# An antibody against a Bacillota addiction module antitoxin, edit by edit

An arginine near the start of a helix marked this site on the target, an addiction module antitoxin from Bacillota. In the starting antibody Fv, loops from both chains met at that arginine, while heavy CDR-H2 covered the far end of the helix. All structures and binding outcomes described here were computed, not measured.

Target: MFEIIATEQFEKDIKFYKRKKKFTNIDDDIDAIIEELEEGNLIGDELKGLELPSNEHSFKVRVANSNTNVGKSNGYRLIYYVVKDDLTIFLLTVYYKKEQEDITVREIVGLIEKYCMD

Starting design: VH: QVQLVQSGAEVKKPGSSVKVSCKASGYTFTSYGISWVRQAPGQGLEYLGIIVPRRNIKNYNEKFKGRVTITADKSTSTAYMELSSLRSEDTAVYYCARLFDFRDERDDESGVWGQGTMVTVSS VL: DVVMTQSPLSLPVTLGQPASISCRSSQSLDGPLLPGELYWFQQRPGQSPRRLIYKASNRYSGVPDRFSGSGSGTDFTLKISRVEAEDVGVYYCMQGVTIPFTFGQGTKLEIK

Folding the sequences together gives this model.
């Protein structure tokens, strides 16, 4: 069982989409993902370009947006960071992706350094 | 004040390796990344890679594919860059630099460079 | 890789006059979370680079106010309001958004 920790950035993202974009279903759209992660199922694609310690991983998972009825490829992107030895997963950010724009290594390192320190 | 002090100049033969040290002082070493950048004589600047010492996060420029290894020793506040399989075109000044504040707390105090280490590769 | 293109590559300037250096990126420097991360460095003859501007328009601590940066997206400018003798050197822009981080070719500022 992994402990799931939402970062401050992730919480801001959820509020933004619920309140400003009116994507009121975002919690439900994400719930199945969180349940998989709690069980230790590290779904999604591991992000490239970073060399993390062997017990640490970062992932991107595509999430359907049920408010706009778009599938996973045009829905949200959820970025998470795993510390296996601590059985901990940090939810770093979620964003509604329009194009093939990916989160940058600079942005991931920033989120890890800012929010994932003990 | 923040300082990055590098090891001395090196003369190397093709095919060998070089390891450059970069000792940091004046700040909390684990709070910032250390980037490595080189400059061939009369040329511009080229990024090699970065280490973020707190969690040992690394990134390398793919151009150097397996020839560059960047490490850090937290106990001595020192970063290292090792370049293997040296070629004559690797002749350059190698810099360490604290370019970024990934936490966005003290951006105005980043951008500090070491004095540079000349590495000459000659047959 | 993101290509950073500076112009001019050579910039002779009369003491006391303004100078302007352009830097253009091959793609927008905006990410989903961060605005464009564009940096300026100065390299005096025989010295290591030193900091000038971070995040397009912010001076690092200790940088004289005659230096200013502006721009967004793909087009960025460094200005020196009144060139002094100590400003001689090569100026580089750098993007800090996409790995590998990349530099412009440099602009050599000389006093006429």
């Amino acid at each position: 069982m992994f402990e799931i920790i939402a970062t401050e950035q992730f919480e801001k993202d959820i509020k933004f989409y619920k309140r400003k974009k009116k994507f009121t279903n975002i919690d439900d759209d994400i719930d199945a993902i969180i349940e998989e992660l709690e069980e230790g199922n590290l779904i999604g694609d591991e992000l490239k370009g970073l060399e993390l310690p062997s017990n640490e991983h970062s992932f991107k998972v595509r999430v359907a947006n049920s408010n706009t009825n778009v599938g996973k490829s045009n829905g949200y992107r959820l970025i998470y960071y795993v510390v296996k030895d601590d059985l901990t997963i940090f939810l770093l950010t979620v964003y509604y992706k329009k194009e093939q724009e990916d989160i940058t290594v600079r942005e991931i390192v920033g989120l890890i350094e800012k929010y994932c320190m003990d | 004040q923040v300082q990055l002090v590098q090891s001395g100049a090196e003369v190397k033969k093709p095919g060998s390796s070089v390891k450059v040290s970069c000792k940091a002082s004046g700040y909390t070493f684990t709070s910032y990344g250390i980037s490595w950048v080189r400059q061939a004589p009369g040329q511009g600047l080229e990024y090699l890679g970065i280490i973020v010492p707190r969690r040992n996060i690394k990134n390398y420029n793919e151009k150097f594919k397996g020839r560059v290894t960047i490490t850090a020793d937290k106990s001595t506040s020192t970063a290292y860059m090792e370049l293997s399989s040296l070629r004559s075109e690797d002749t350059a000044v190698y810099y360490c630099a604290r370019l970024f504040d990934f936490r966005d707390e003290r951006d105005d105090e980043s951008g500090v460079w070491g004095q540079g280490t000349m590495v000459t590769v000659s047959s | 890789d993101v290509v950073m293109t500076q112009s001019p590559l050579s910039l002779p300037v009369t003491l006391g006059q303004p100078a302007s250096i352009s830097c253009r990126s091959s793609q927008s420097l905006d990410g989903p979370l961060l605005p464009g991360e564009l940096y300026w460095f100065q390299q005096r003859p025989g010295q290591s680079p030193r900091r000038l501007i971070y995040k397009a328009s912010n001076r690092y601590s200790g940088v004289p106010d005659r230096f200013s940066g502006s721009g967004s997206g793909t087009d960025f400018t460094l200005k020196i309001s009144r060139v002094e003798a100590e400003d001689v050197g090569v100026y580089y822009c750098m993007q800090g958004v996409t790995i590998p981080f990349t530099f412009g070719q440099g602009t050599k500022l000389e006093i006429k």

Numbering is sequential along each chain. Binder residues are marked heavy or light, and unmarked residues belong to the target. Each variant was built on and compared with the best design so far, called the reference.

## The helix and its preceding loop

Light T98D replaced a CDR-L3 threonine that had no lasting contact with the target. The edit was expected to improve binding greatly, and this variant became the reference. The aspartate hydrogen-bonded to the backbone of V105. A helix's first turn exposes NH groups and carries partial positive charge, which probably suited a carboxylate.

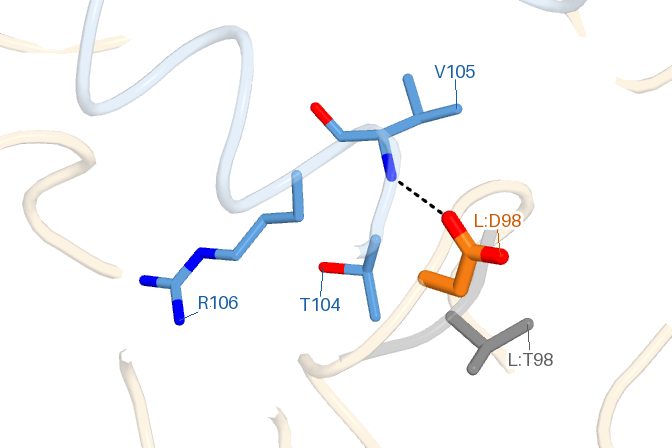
Light T98D beside T104, V105 and R106, with the old side chain gray, the new one orange and target residues blue. Throughout, dashed lines are the polar contacts of just the one model drawn; some don't hold up in repeat predictions, and the text doesn't count them.

Light L33Y changed a CDR-L1 leucine that lay against I103, E107 and L111. When it was modeled, the complex was essentially unaffected, so the reference stayed. The tyrosine reached Q9 and hydrogen-bonded to T93 and Q100, but left L111, perhaps an even trade.

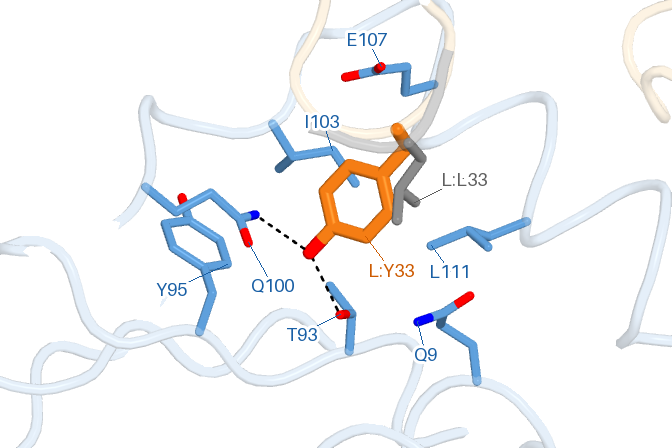
Light L33Y with target Q9, T93, Q100 and L111.

Light P32F/D98T replaced a proline touching Q100, D102, I103 and E107, along with the aspartate bonded to V105. Grafting the pair onto the reference loosened its predicted grip. The phenylalanine reached Y95 and its backbone bonded to E107, but the threonine only grazed T104. Losing the V105 bond probably outweighed any gain.

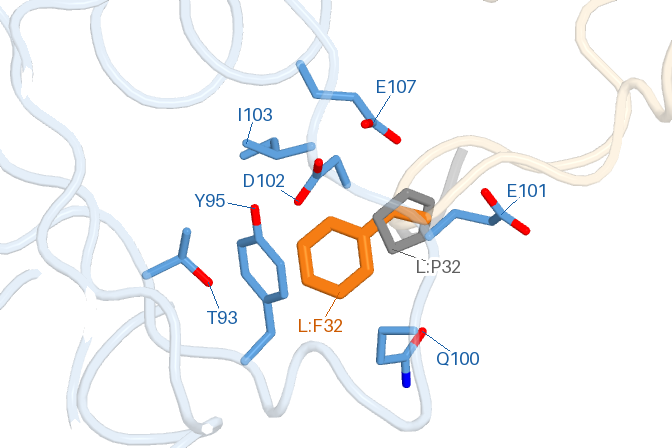
Light P32F with target Y95, Q100, I103 and E107.

Heavy R103S/light D98T removed a CDR-H3 arginine resting on E113 and K114, plus the same aspartate. The pair was expected to weaken binding greatly. Neither new residue kept a steady contact, and heavy R55 lost a salt bridge to E56. Both edits may have contributed.

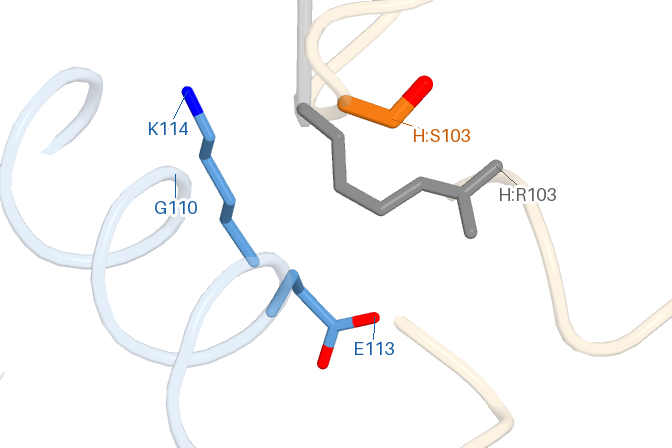
Heavy R103S with target G110, E113 and K114.

Heavy F100I/light P32L changed a CDR-H3 phenylalanine lying on R106 and the proline beside I103. The modeled complex was stabilized, and both edits were carried forward. The isoleucine still touched R106, while the leucine met Y95 and I103 and bonded to E107 through its backbone. Proline lacks a backbone NH, so supplying one plausibly helped, though neither edit was tested alone.

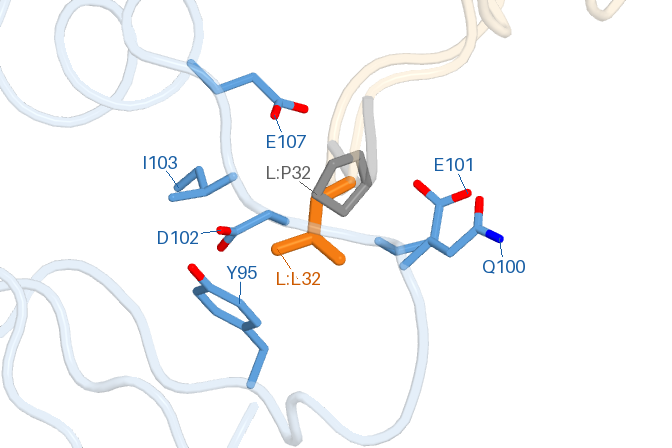
Light P32L with target Y95, I103 and E107.

## CDR-H2 and the target's tail

Heavy R54N/R55I removed two arginines, the first salt-bridged to E113 and D118, the second to E56 and D118. Adding these edits loosened the reference's computed hold. The asparagine hydrogen-bonded to E113 and the isoleucine leaned on I112, E113 and M117. Those neutral contacts apparently could not replace the salt bridges and the bonds to C116's backbone.

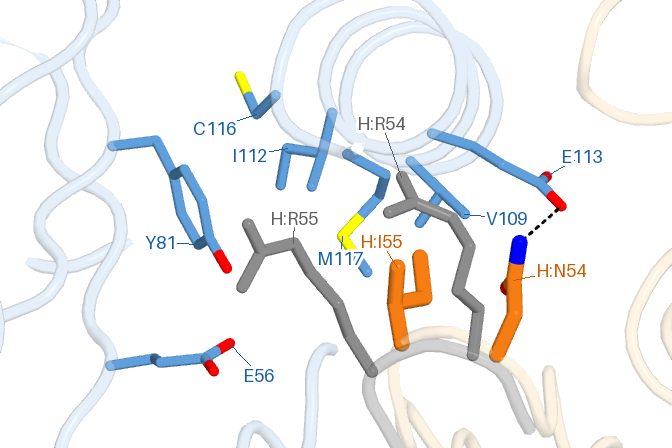
Heavy R54N/R55I with target E56, E113, C116 and M117.

Heavy R55K/K58H altered the second of those arginines, which also touched Y81, and a lysine paired with E51. Binding was predicted to weaken. Heavy K55 kept the C116 bond but neither salt bridge, and the histidine retained only the backbone pairing with E51. Arginine's reach and forked tip may matter beyond its charge, although the second edit clouded the comparison.

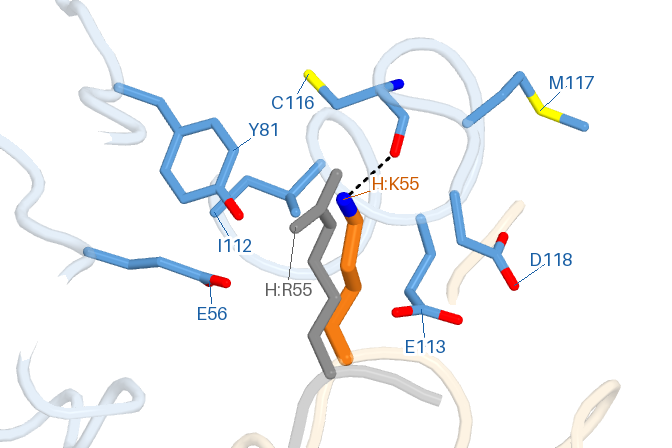
Heavy R55K with target E56, Y81, C116 and D118.

Heavy R55L changed only the arginine that engaged E56, Y81, C116 and D118. In the model, the complex was destabilized. Leucine settled against I112, E113 and M117, and heavy R54 also lost its bond to C116. This acidic corner seemed to reward arginine's polar interactions over hydrophobic packing.

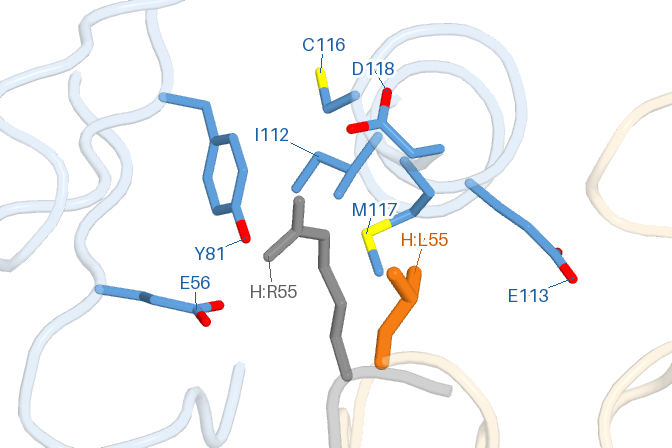
Heavy R55L with target E56, I112, M117 and D118.

## Both ends of the helix

Heavy R103Y/light L32P replaced the arginine on E113 and K114 and the leucine on Y95 and I103. Grafting them in loosened the predicted grip. The tyrosine kept both neighbors, but the proline touched only Q100 and made no bond to E107. That pointed toward the proline, though the lost positive charge could also have mattered.

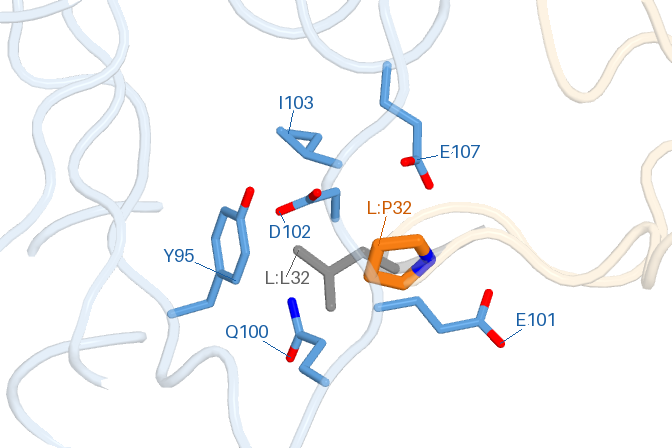
Light L32P with target Y95, Q100, I103 and E107.

Light L32P/D98T reverted the residues bonded to E107 and V105, respectively. This was expected to weaken binding sharply. The proline lay against Q100 and E107 and the threonine against T104, but both hydrogen bonds disappeared. Simple contact was apparently a poor substitute.

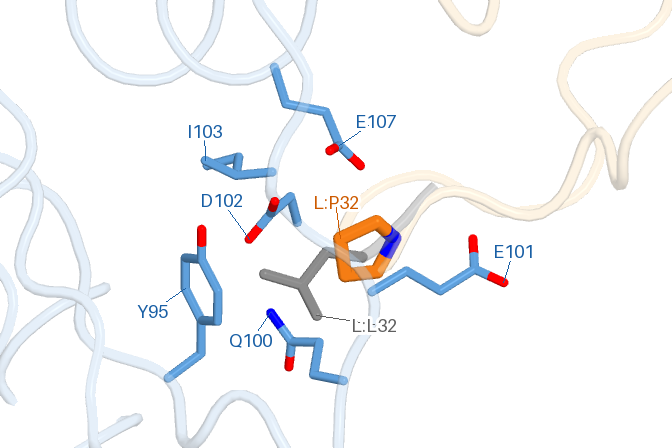
Light L32P with target Q100, D102, I103 and E107.

Heavy R55L/light D98T exchanged the arginine bridging E56 and D118 and the aspartate at T104 and V105. When the pair was modeled, the complex was strongly destabilized. Leucine again lay on I112, E113 and M117, while threonine merely brushed T104. The drop exceeded that for heavy R55L alone, supporting a separate contribution from the aspartate.

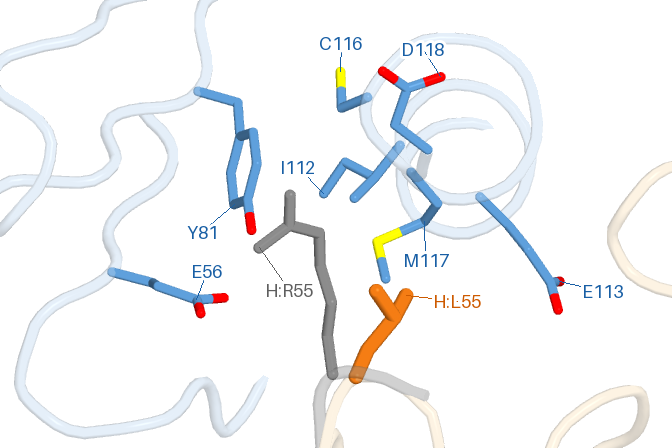
Heavy R55L with target E56, E113, M117 and D118.

Heavy R103Y/light L32N revisited the arginine against E113 and K114 and the leucine against Y95 and I103. Together they greatly loosened the computed grip. The tyrosine held only K114, whereas the asparagine kept the leucine's contacts and added a bond to E101's backbone. The contacts did not readily explain so large a loss. Burying a polar amide may have been costly, as may removing a charge near E113.

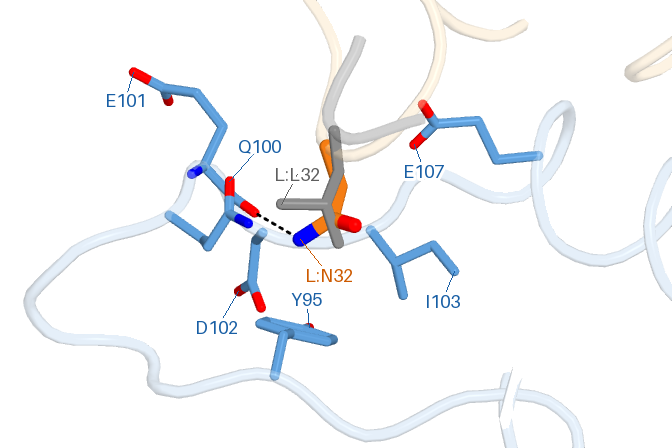
Light L32N with target Y95, E101, I103 and E107.

## The flanks of the helix and CDR-L3

Heavy I57V/light L34Y changed an isoleucine touching L50 and L52 and a leucine touching R106 and E107. The pair was expected to leave binding about as it was, and was not kept. The valine lost L50, while the tyrosine reproduced the leucine's contacts, including its backbone bond to E107. Such a bond needs no particular side chain, which may explain the tolerance.

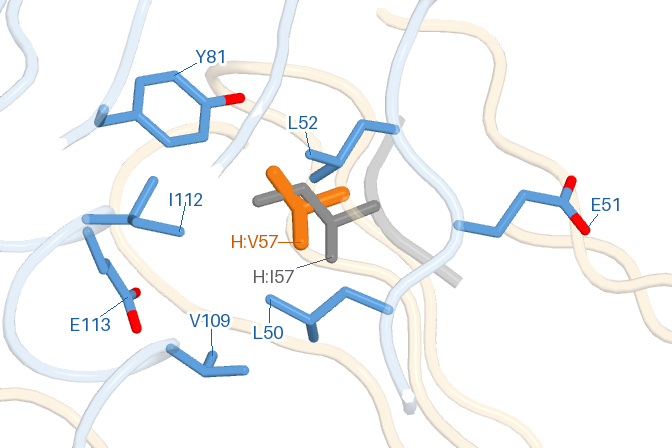
Heavy I57V with target L50, L52 and I112.

Heavy D104G/light I99L replaced a CDR-H3 aspartate with no persistent target contact and a CDR-L3 isoleucine on R106. The modeled complex was stabilized, making this variant the reference. The leucine touched V105 as well as R106. The glycine stayed clear of the target, although nearby heavy F102 regained contact with E113. Better hydrophobic fit, a freer loop or both could have been responsible.

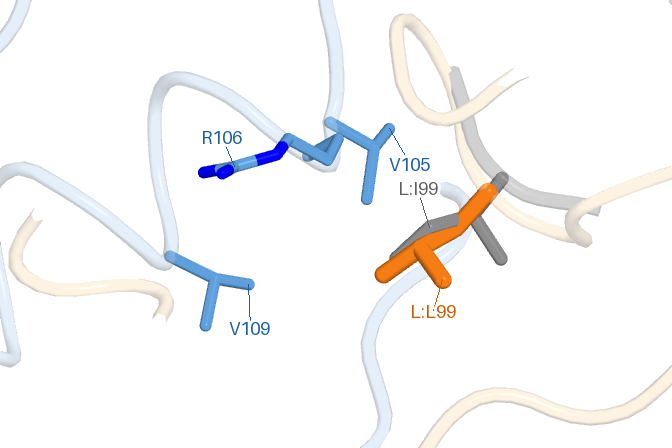
Light I99L with target V105, R106 and V109.

Heavy F102S/light D98V removed a ring spanning R106, V109, G110 and E113, together with the aspartate bonded to V105. Grafting these onto the reference loosened its predicted hold severely. The serine made only a backbone bond to R106, and the valine scarcely reached T104. Uncovering the helix face and losing the V105 bond probably both hurt.

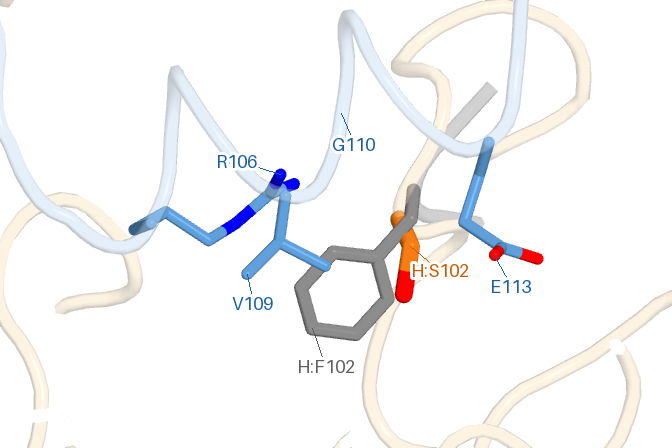
Heavy F102S with target R106, V109, G110 and E113.

Light G96Y/D98T changed a glycine whose backbone bonded to R106, along with the aspartate at the helix's start. Binding was expected to weaken greatly. The tyrosine lay against R106 without that bond, the threonine had no stable partner, and light L99 lost contact with R106. The ring may have crowded the site, but its effect could not be separated from the aspartate's loss.

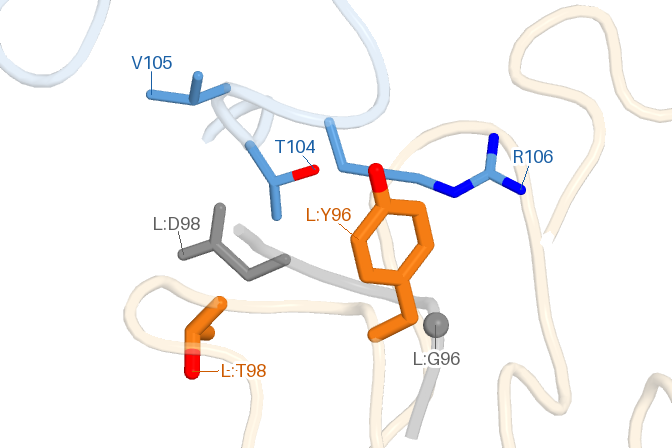
Light G96Y/D98T with target T104, V105 and R106.

## The whole interface

The best design carried heavy F100I/D104G and light P32L/T98D/I99L. It was predicted to bind far better than the starting design, and its interface was modeled with confidence.

Final design: VH: QVQLVQSGAEVKKPGSSVKVSCKASGYTFTSYGISWVRQAPGQGLEYLGIIVPRRNIKNYNEKFKGRVTITADKSTSTAYMELSSLRSEDTAVYYCARLIDFRGERDDESGVWGQGTMVTVSS VL: DVVMTQSPLSLPVTLGQPASISCRSSQSLDGLLLPGELYWFQQRPGQSPRRLIYKASNRYSGVPDRFSGSGSGTDFTLKISRVEAEDVGVYYCMQGVDLPFTFGQGTKLEIK

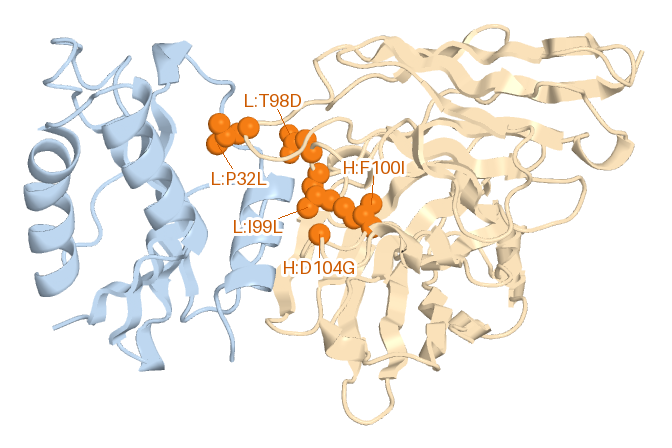
The final complex, with the target pale blue, the binder pale orange and side chains that differ from the start as orange spheres.

The predictions favored a binder that held both ends of the helix with charged groups and covered its middle with hydrophobic ones. The clearest preferences, each backed by a single edit, were aspartate at light 98 for V105's backbone and arginine at heavy 55 for E56, C116 and D118.

Paired edits gave less direct support to phenylalanine at heavy 102 across the helix face, arginines at heavy 54 and 103 near E113, and leucine at light 99 against V105 and R106. At light 32 they favored a hydrophobic residue with a backbone NH, joining the backbones of light 33 and 34 around E107. Those two neighbors tolerated tyrosine without a clear gain.

The models argued against losing the light 98 carboxylate or shortening or neutralizing heavy R55. More tentatively, they disfavored proline or asparagine at light 32, a small residue at heavy 102 and bulk at light 96.